User: The target is a DUF2237 domain-containing protein from Dothideomycetes.

Target sequence: MSKSLNVLKQPLALHSTSPMTGYLRTGYCEVPASDFGNHSIAAEVTEEFLDFSARQGNDLRPIPGMKGGCKWCLCASRWLEAFQAKDREPAGEKIVPKVWLGATNEKALGKVRLEDLRGFAVDGDKQ

Starting minibinder: DEEIEKKIEKFLEKIKKKYPSVKVKAIPDGDYGGYRYFLTGIKDDDLKKIQKEIEEFAKKNNLKAAIQKIPYPELSPNGHMIILLIFKQ

In silico complex, binder last:
């Protein structure tokens, strides 16, 4: 069970056990002090993200089962990188992974704005 | 398993000898089934060379390697940092 808070300051929700994601491989996007990558973003990747991020030096594709639709705890700066590049990239917004605010660790807020995450949130957009 | 881990560690010792600025720390990967390492102190000129050597090592040993460069410039004076994750095919 996670004791961490999400970006809404509520108990951190489980992201995925299939694959068993998270820096600690618990299924939660927990960010211990040893996680210099800040793998706080509870994401669902796209094929376009995987290709884009690999070009930036973040090649997740060799990970077993990693393909578009895969849930993964992403490095906050790698999500931000995709978010900032979307207007320059041919695939546009498709390079930006969807996120779950309830499963995204509050430590993401050290790198990304909550407003920007909300724009791609599956669980936080009640419009 | 233990044999694969020993092969990886031998390879990483060769990397450290060839690139003396590089430090390597093993990071537990839990029950996910991979072998994970944190490489630090990689000089700019060595980054692509080390990535190529990792890929060649993985290919020769029928392994998969995910190479994830850490994008934090505040660590720039110490060189590049990589999370290396290796799996059986």
């Amino acid at each position: 069970m996670s004791k961490s808070l999400n970006v809404l300051k509520q108990p951190l929700a489980l992201h995925s056990t299939s694959p068993m994601t998270g820096y600690l491989r618990t299924g939660y996007c927990e960010v211990p002090a040893s996680d210099f990558g800040n793998h706080s973003i509870a994401a669902e990747v796209t094929e376009e993200f995987l290709d884009f991020s690999a070009r930036q030096g973040n090649d997740l594709r060799p990970i077993p089962g990693m393909k578009g639709g895969c849930k993964w705890c992403l490095c906050a700066s790698r999500w931000l990188e995709a978010f900032q590049a979307k207007d320059r990239e041919p695939a546009g917004e498709k390079i930006v992974p969807k996120v779950w605010l309830g499963a995204t660790n509050e430590k993401a807020l050290g790198k990304v704005r909550l407003e920007d995450l909300r724009g791609f949130a599956v669980d936080g957009d009640k419009q | 398993d233990e044999e694969i881990e020993k092969k990886i560690e031998k390879f990483l010792e060769k990397i450290k000898k060839k690139y003396p600025s590089v430090k390597v720390k093993a990071i537990p990967d839990g029950d996910y089934g991979g072998y994970r390492y944190f490489l630090t102190g990689i000089k700019d000129d060595d980054l692509k060379k080390i990535q190529k050597e990792i890929e060649e090592f993985a290919k020769k040993n029928n392994l998969k390697a995910a190479i994830q460069k850490i994008p934090y410039p505040e660590l720039s004076p110490n060189g590049h940092m990589i999370i290396l994750l290796i799996f059986k095919q």

Every structure and binding outcome here is a prediction, and nothing is measured.

Is predicted binding enhanced by the binder's G30E+I83E variant?

Reply: No, predicted binding is greatly diminished. Loop position 30 has no stable target contact either way, and strand position 83 still only grazes target H39. Elsewhere, binder Y32 loses target I63 and P64, while binder F38 shifts from target F36 to Y23, so the damage may be indirect. The starting design remains the reference.

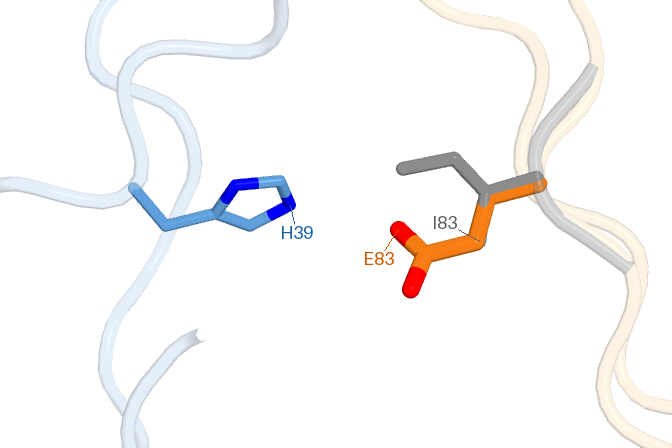
I83E is shown near target H39, with the old side chain gray, the new one orange and target residues blue. Here and below, any dashes link polar atoms that lie close in one sampled model; the text counts only contacts that most of the models share.

User: Would R36V+Q68A+M81I be predicted to bind weaker than the reference, or stronger?

Reply: Much weaker, most likely, with no reliable bound arrangement predicted. In the reference's strands, R36 hydrogen-bonds to the target's Y23 backbone, Q68 rests on target L60, and M81 skims target F36. Losing the two polar side chains may matter, but their effects cannot be separated.

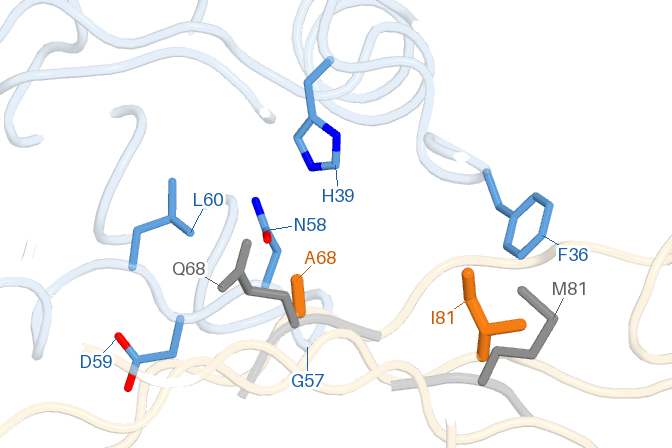
Q68A and M81I are shown with target F36, H39 and G57 through L60.

User: Does R36T+M81I favour modelled binding or disfavour it?

Reply: It strongly disfavours predicted binding. Even with binder Q68 intact, no convincing complex forms. Threonine is probably too short to reach the target's Y23 backbone, although M81I is common to this variant and the previous one and could contribute.

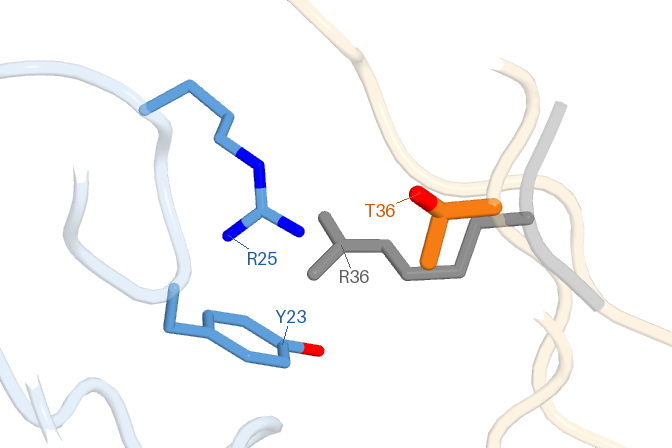
R36T is shown with target Y23 and R25.

User: Would A65M+Q68F+F87E be a step backward?

Reply: Yes, modelled binding worsens sharply, and the binder's placement becomes uncertain. Among these strand residues, A65 originally brushes target P62, Q68 meets target L60, and F87 covers target I63 and P64. Glutamate plausibly suits that nonpolar patch poorly, while the other replacements add bulk.

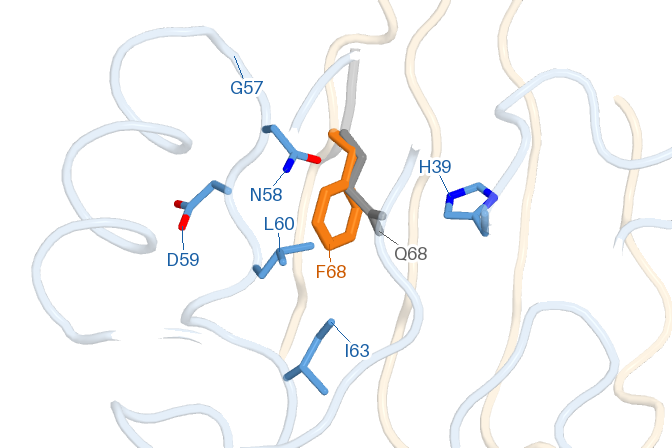
Q68F is overlaid on the reference pose near target H39, G57 through L60, and I63.

User: What is the expected binding outcome of I70V+P71I+Y72H?

Reply: Binding is expected to be greatly diminished. The binder's loop residue Y72 lies against target G37, C75, S77 and K111, whereas the smaller histidine hardly reaches F36 and G37. That lost coverage may explain the drop. On the preceding strand, position 71 trades target C75 for S77, and position 70 stays peripheral.

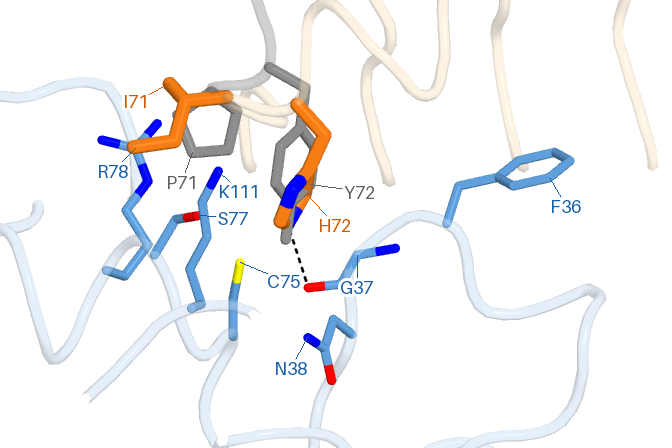
Y72H and P71I are shown with target F36, G37, C75, S77, R78 and K111.

User: Is computed binding enhanced by K64R+K69R?

Reply: Yes, predicted binding is enhanced, and this variant becomes the reference. On the binder's third strand, R64 settles against target P62, which lysine only grazes. R69 retains the backbone hydrogen bonds to target G57 and R78 and adds a bond to the Q56 backbone. Arginine's reach may help at either site, despite bringing like charge near target R78.

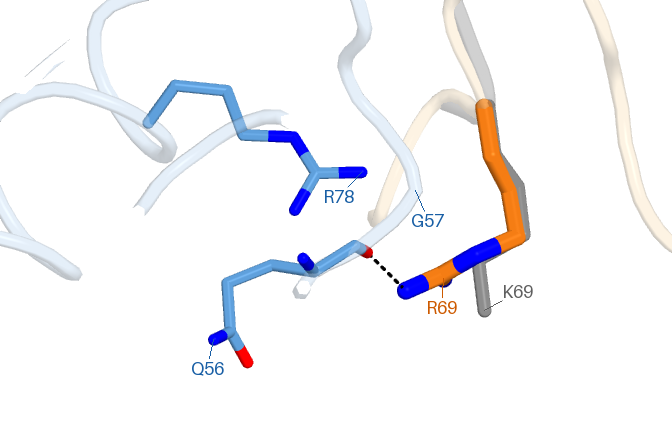
K69R is shown with target Q56, G57 and R78.

User: Would Q68N+I70L+L85M be expected to bind weaker than that reference, or stronger?

Reply: Stronger, according to the prediction, and all three replacements carry forward. Binder N68 exchanges contact with target L60 for hydrogen bonds to N58 and R78, suggesting that the shorter amide fits this polar site better. It cannot take sole credit: binder L70 loosens against target G37, M85 maintains contact with target I63, and R69 no longer holds its charge near target R78.

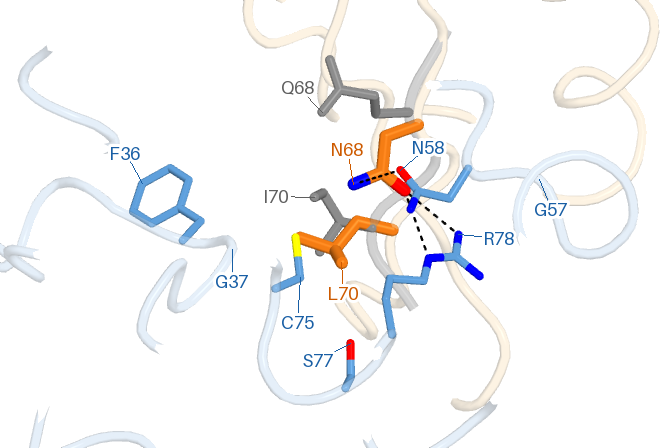
Q68N and I70L are shown with target F36, G37, N58 and R78.

User: Does Y32L+M81L+I83E favour modelled binding or disfavour it?

Reply: It favours binding in the prediction, making this the new reference. The binder's loop residue L32 keeps target I63 and W72 and meets R25 instead of P19. L81 stays against target F36, E83 hydrogen-bonds to target H39, and binder D31 picks up target M20. Since I83E also appears in the much poorer G30E variant, without that bond, its value may depend on its neighbours.

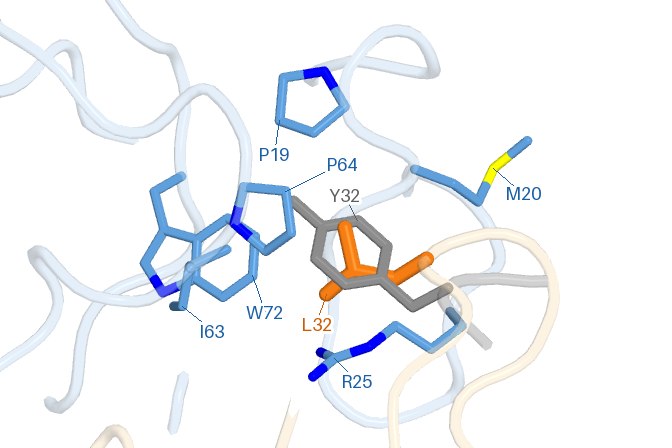
Y32L is shown with target P19, M20, R25, I63, P64 and W72.

User: Would T40I+D45E be a step backward?

Reply: Yes, computed binding worsens, so the reference stands. The binder's strand residue T40 sits against target F36, but isoleucine makes only glancing contact despite being more hydrophobic. Helix position 45 has no lasting target contact either way, making T40I the likelier cause.

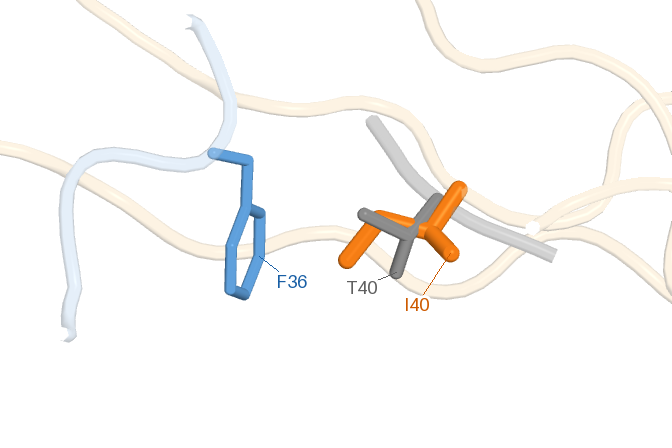
T40I is shown with target F36.

User: What binding outcome is expected from D29L+R36D+R69A?

Reply: Much poorer binding is predicted. In the binder's loop, L29 forfeits the salt bridge to target R25. D36 forms its own bridge to R25 but loses the bond to target Y23, so matching charges here seems insufficient. A69 preserves the bonds to target G57 and R78, which use the binder's backbone.

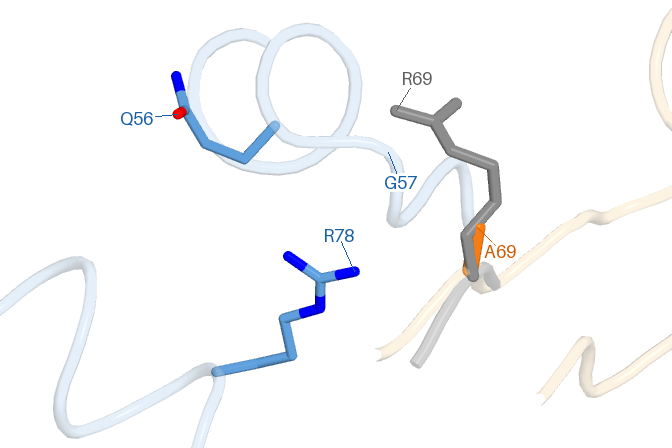
R69A is shown with target Q56, G57 and R78.

User: Is modelled binding enhanced by R36Q+N68W?

Reply: No, it is predicted to fall steeply, with no dependable bound position. Glutamine lacks the reach of binder R36 toward target Y23. Tryptophan may crowd the site where binder N68 hydrogen-bonds to target N58 and R78. Either could be responsible.

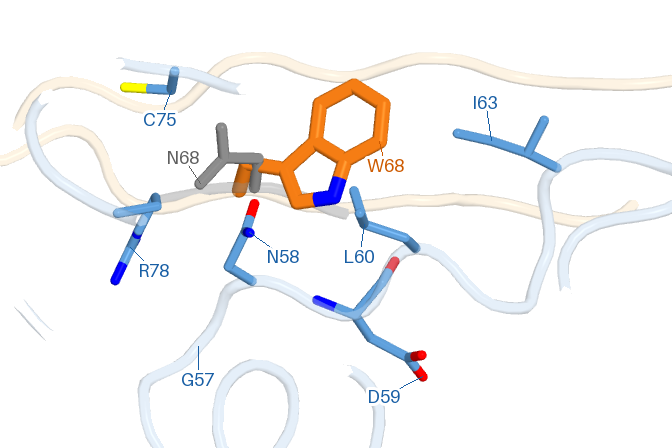
N68W is shown with target G57 through L60, I63, C75 and R78.

User: Would R36L+L75A be predicted to bind weaker than the reference, or stronger?

Reply: Far weaker, the prediction suggests. The side chain of binder L36 cannot hydrogen-bond to target Y23, and the binder's D31 and L32 lose target M20 and W72, respectively. Loop residue A75 still meets target F36, which points toward R36L as the larger problem.

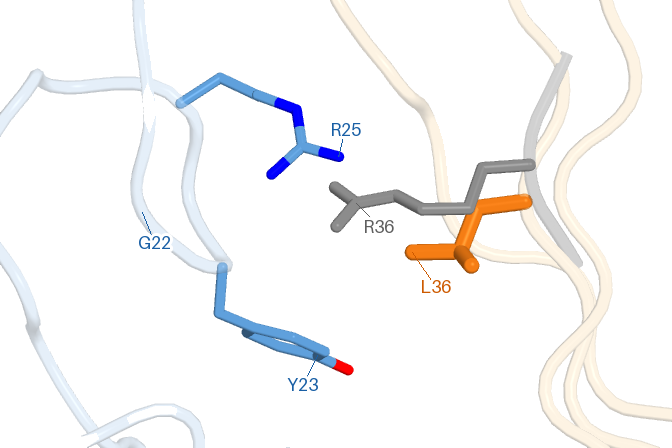
R36L is shown with target G22, Y23 and R25.

User: Does D31I+I67A+F87N favour predicted binding or disfavour it?

Reply: It heavily disfavours modelled binding, leaving the complex unresolved. In the reference, D31 touches target M20, I67 pairs backbones with target D59, and F87 covers target I63 and P64. Alanine could retain that pairing but suits strands less well, and asparagine is probably a poor substitute for the hydrophobic ring.

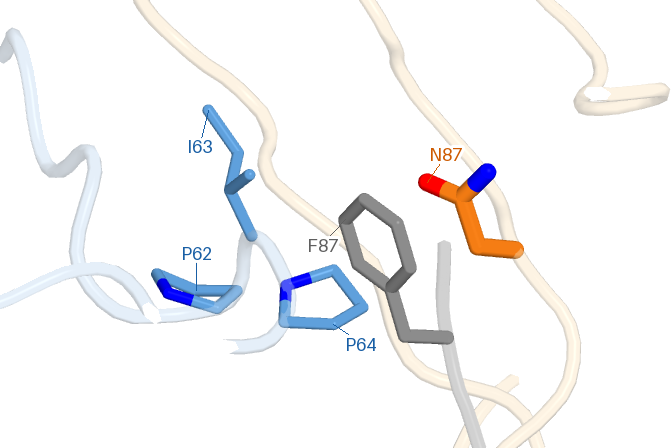
F87N is shown with target P62, I63 and P64.

User: Would I27W+R36H+L81F be a step backward?

Reply: Yes, predicted binding worsens greatly. Binder H36 loses the bond to target Y23, although loop residue W27 supplies one, and F81 reaches target F36 and G37. Meanwhile, binder D29 loses its salt bridge to target R25, and binder F38 leaves target F36. The new rings may disturb more than they add.

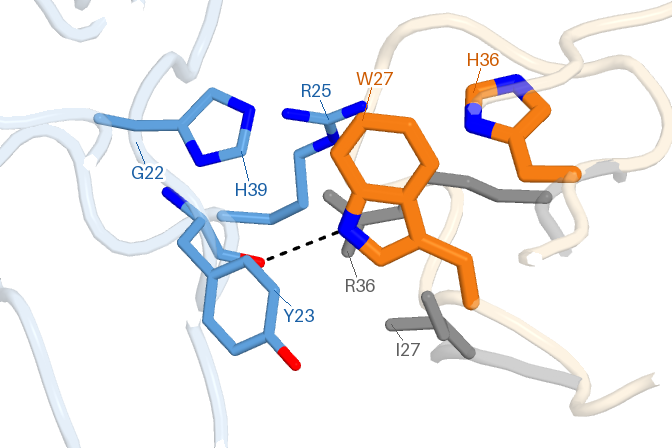
R36H and I27W are shown with target G22, Y23, R25 and H39.

User: What is the expected outcome of N68F+M85Y?

Reply: Severely diminished binding is expected, with no trustworthy placement. Phenylalanine cannot reproduce binder N68's hydrogen bonds to target N58 and R78. Tyrosine may also fit against target I63 less readily than the binder's flexible strand residue M85.

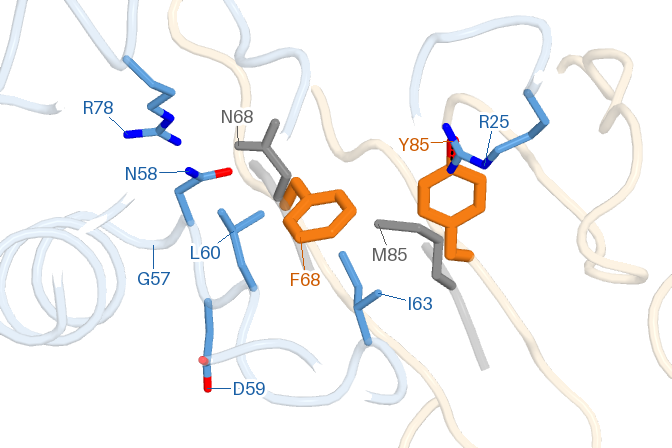
N68F and M85Y are shown with target R25, N58, L60, I63 and R78.

User: Is predicted binding enhanced by A65D+N68I+F87L?

Reply: No, expected binding is far lower, and no clear bound structure emerges. Binder I68 lacks the hydrogen-bonding amide, D65 introduces charge near target P62, and L87 offers less surface for target I63 and P64. Any of these could contribute.

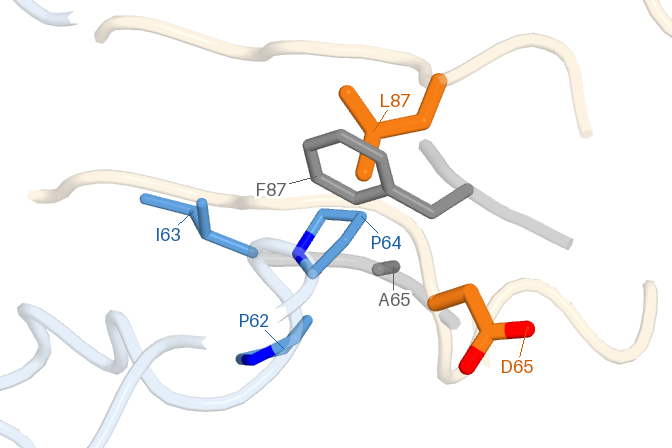
F87L and A65D are shown with target P62, I63 and P64.

User: Which design is best overall, and what does this target want?

Reply: The best combines K64R+K69R, Q68N+I70L+L85M and Y32L+M81L+I83E, and is predicted to bind far better than the start.

Its sequence: DEEIEKKIEKFLEKIKKKYPSVKVKAIPDGDLGGYRYFLTGIKDDDLKKIQKEIEEFAKKNNLRAAINRLPYPELSPNGHLIELMIFKQ

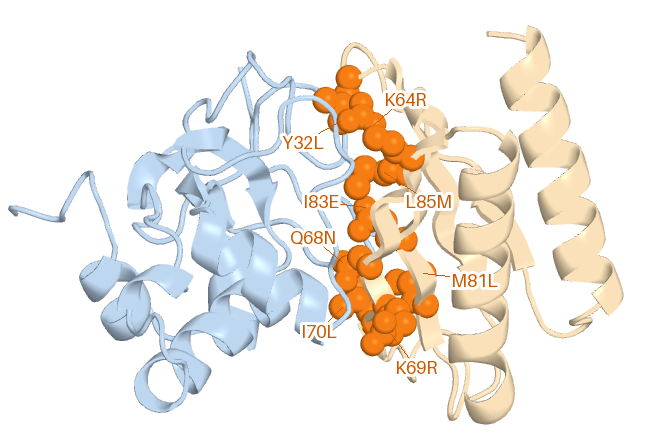
The final complex is shown with the target pale blue, the binder pale orange and side chains that differ from the start as orange spheres.

The predictions favour a binder strand whose backbone at 67 and 69 pairs with target D59 and G57, with a short amide at 68 for target N58 and R78, and arginines at 64 and 69. They also favour arginine at 36 for the target's Y23 backbone, aspartate at 29 for target R25 and, in this setting, glutamate at 83 for target H39.

Around these polar contacts, they favour hydrophobic cover: binder L32, M85 and F87 over target I63, and binder F38, Y72, L75 and L81, together with T40, around target F36.

They argue against replacing binder R36, putting nonpolar or aromatic residues at 68, and making 72 or 87 smaller or more polar. Because every variant changes several residues, each preference is an inference from combined replacements.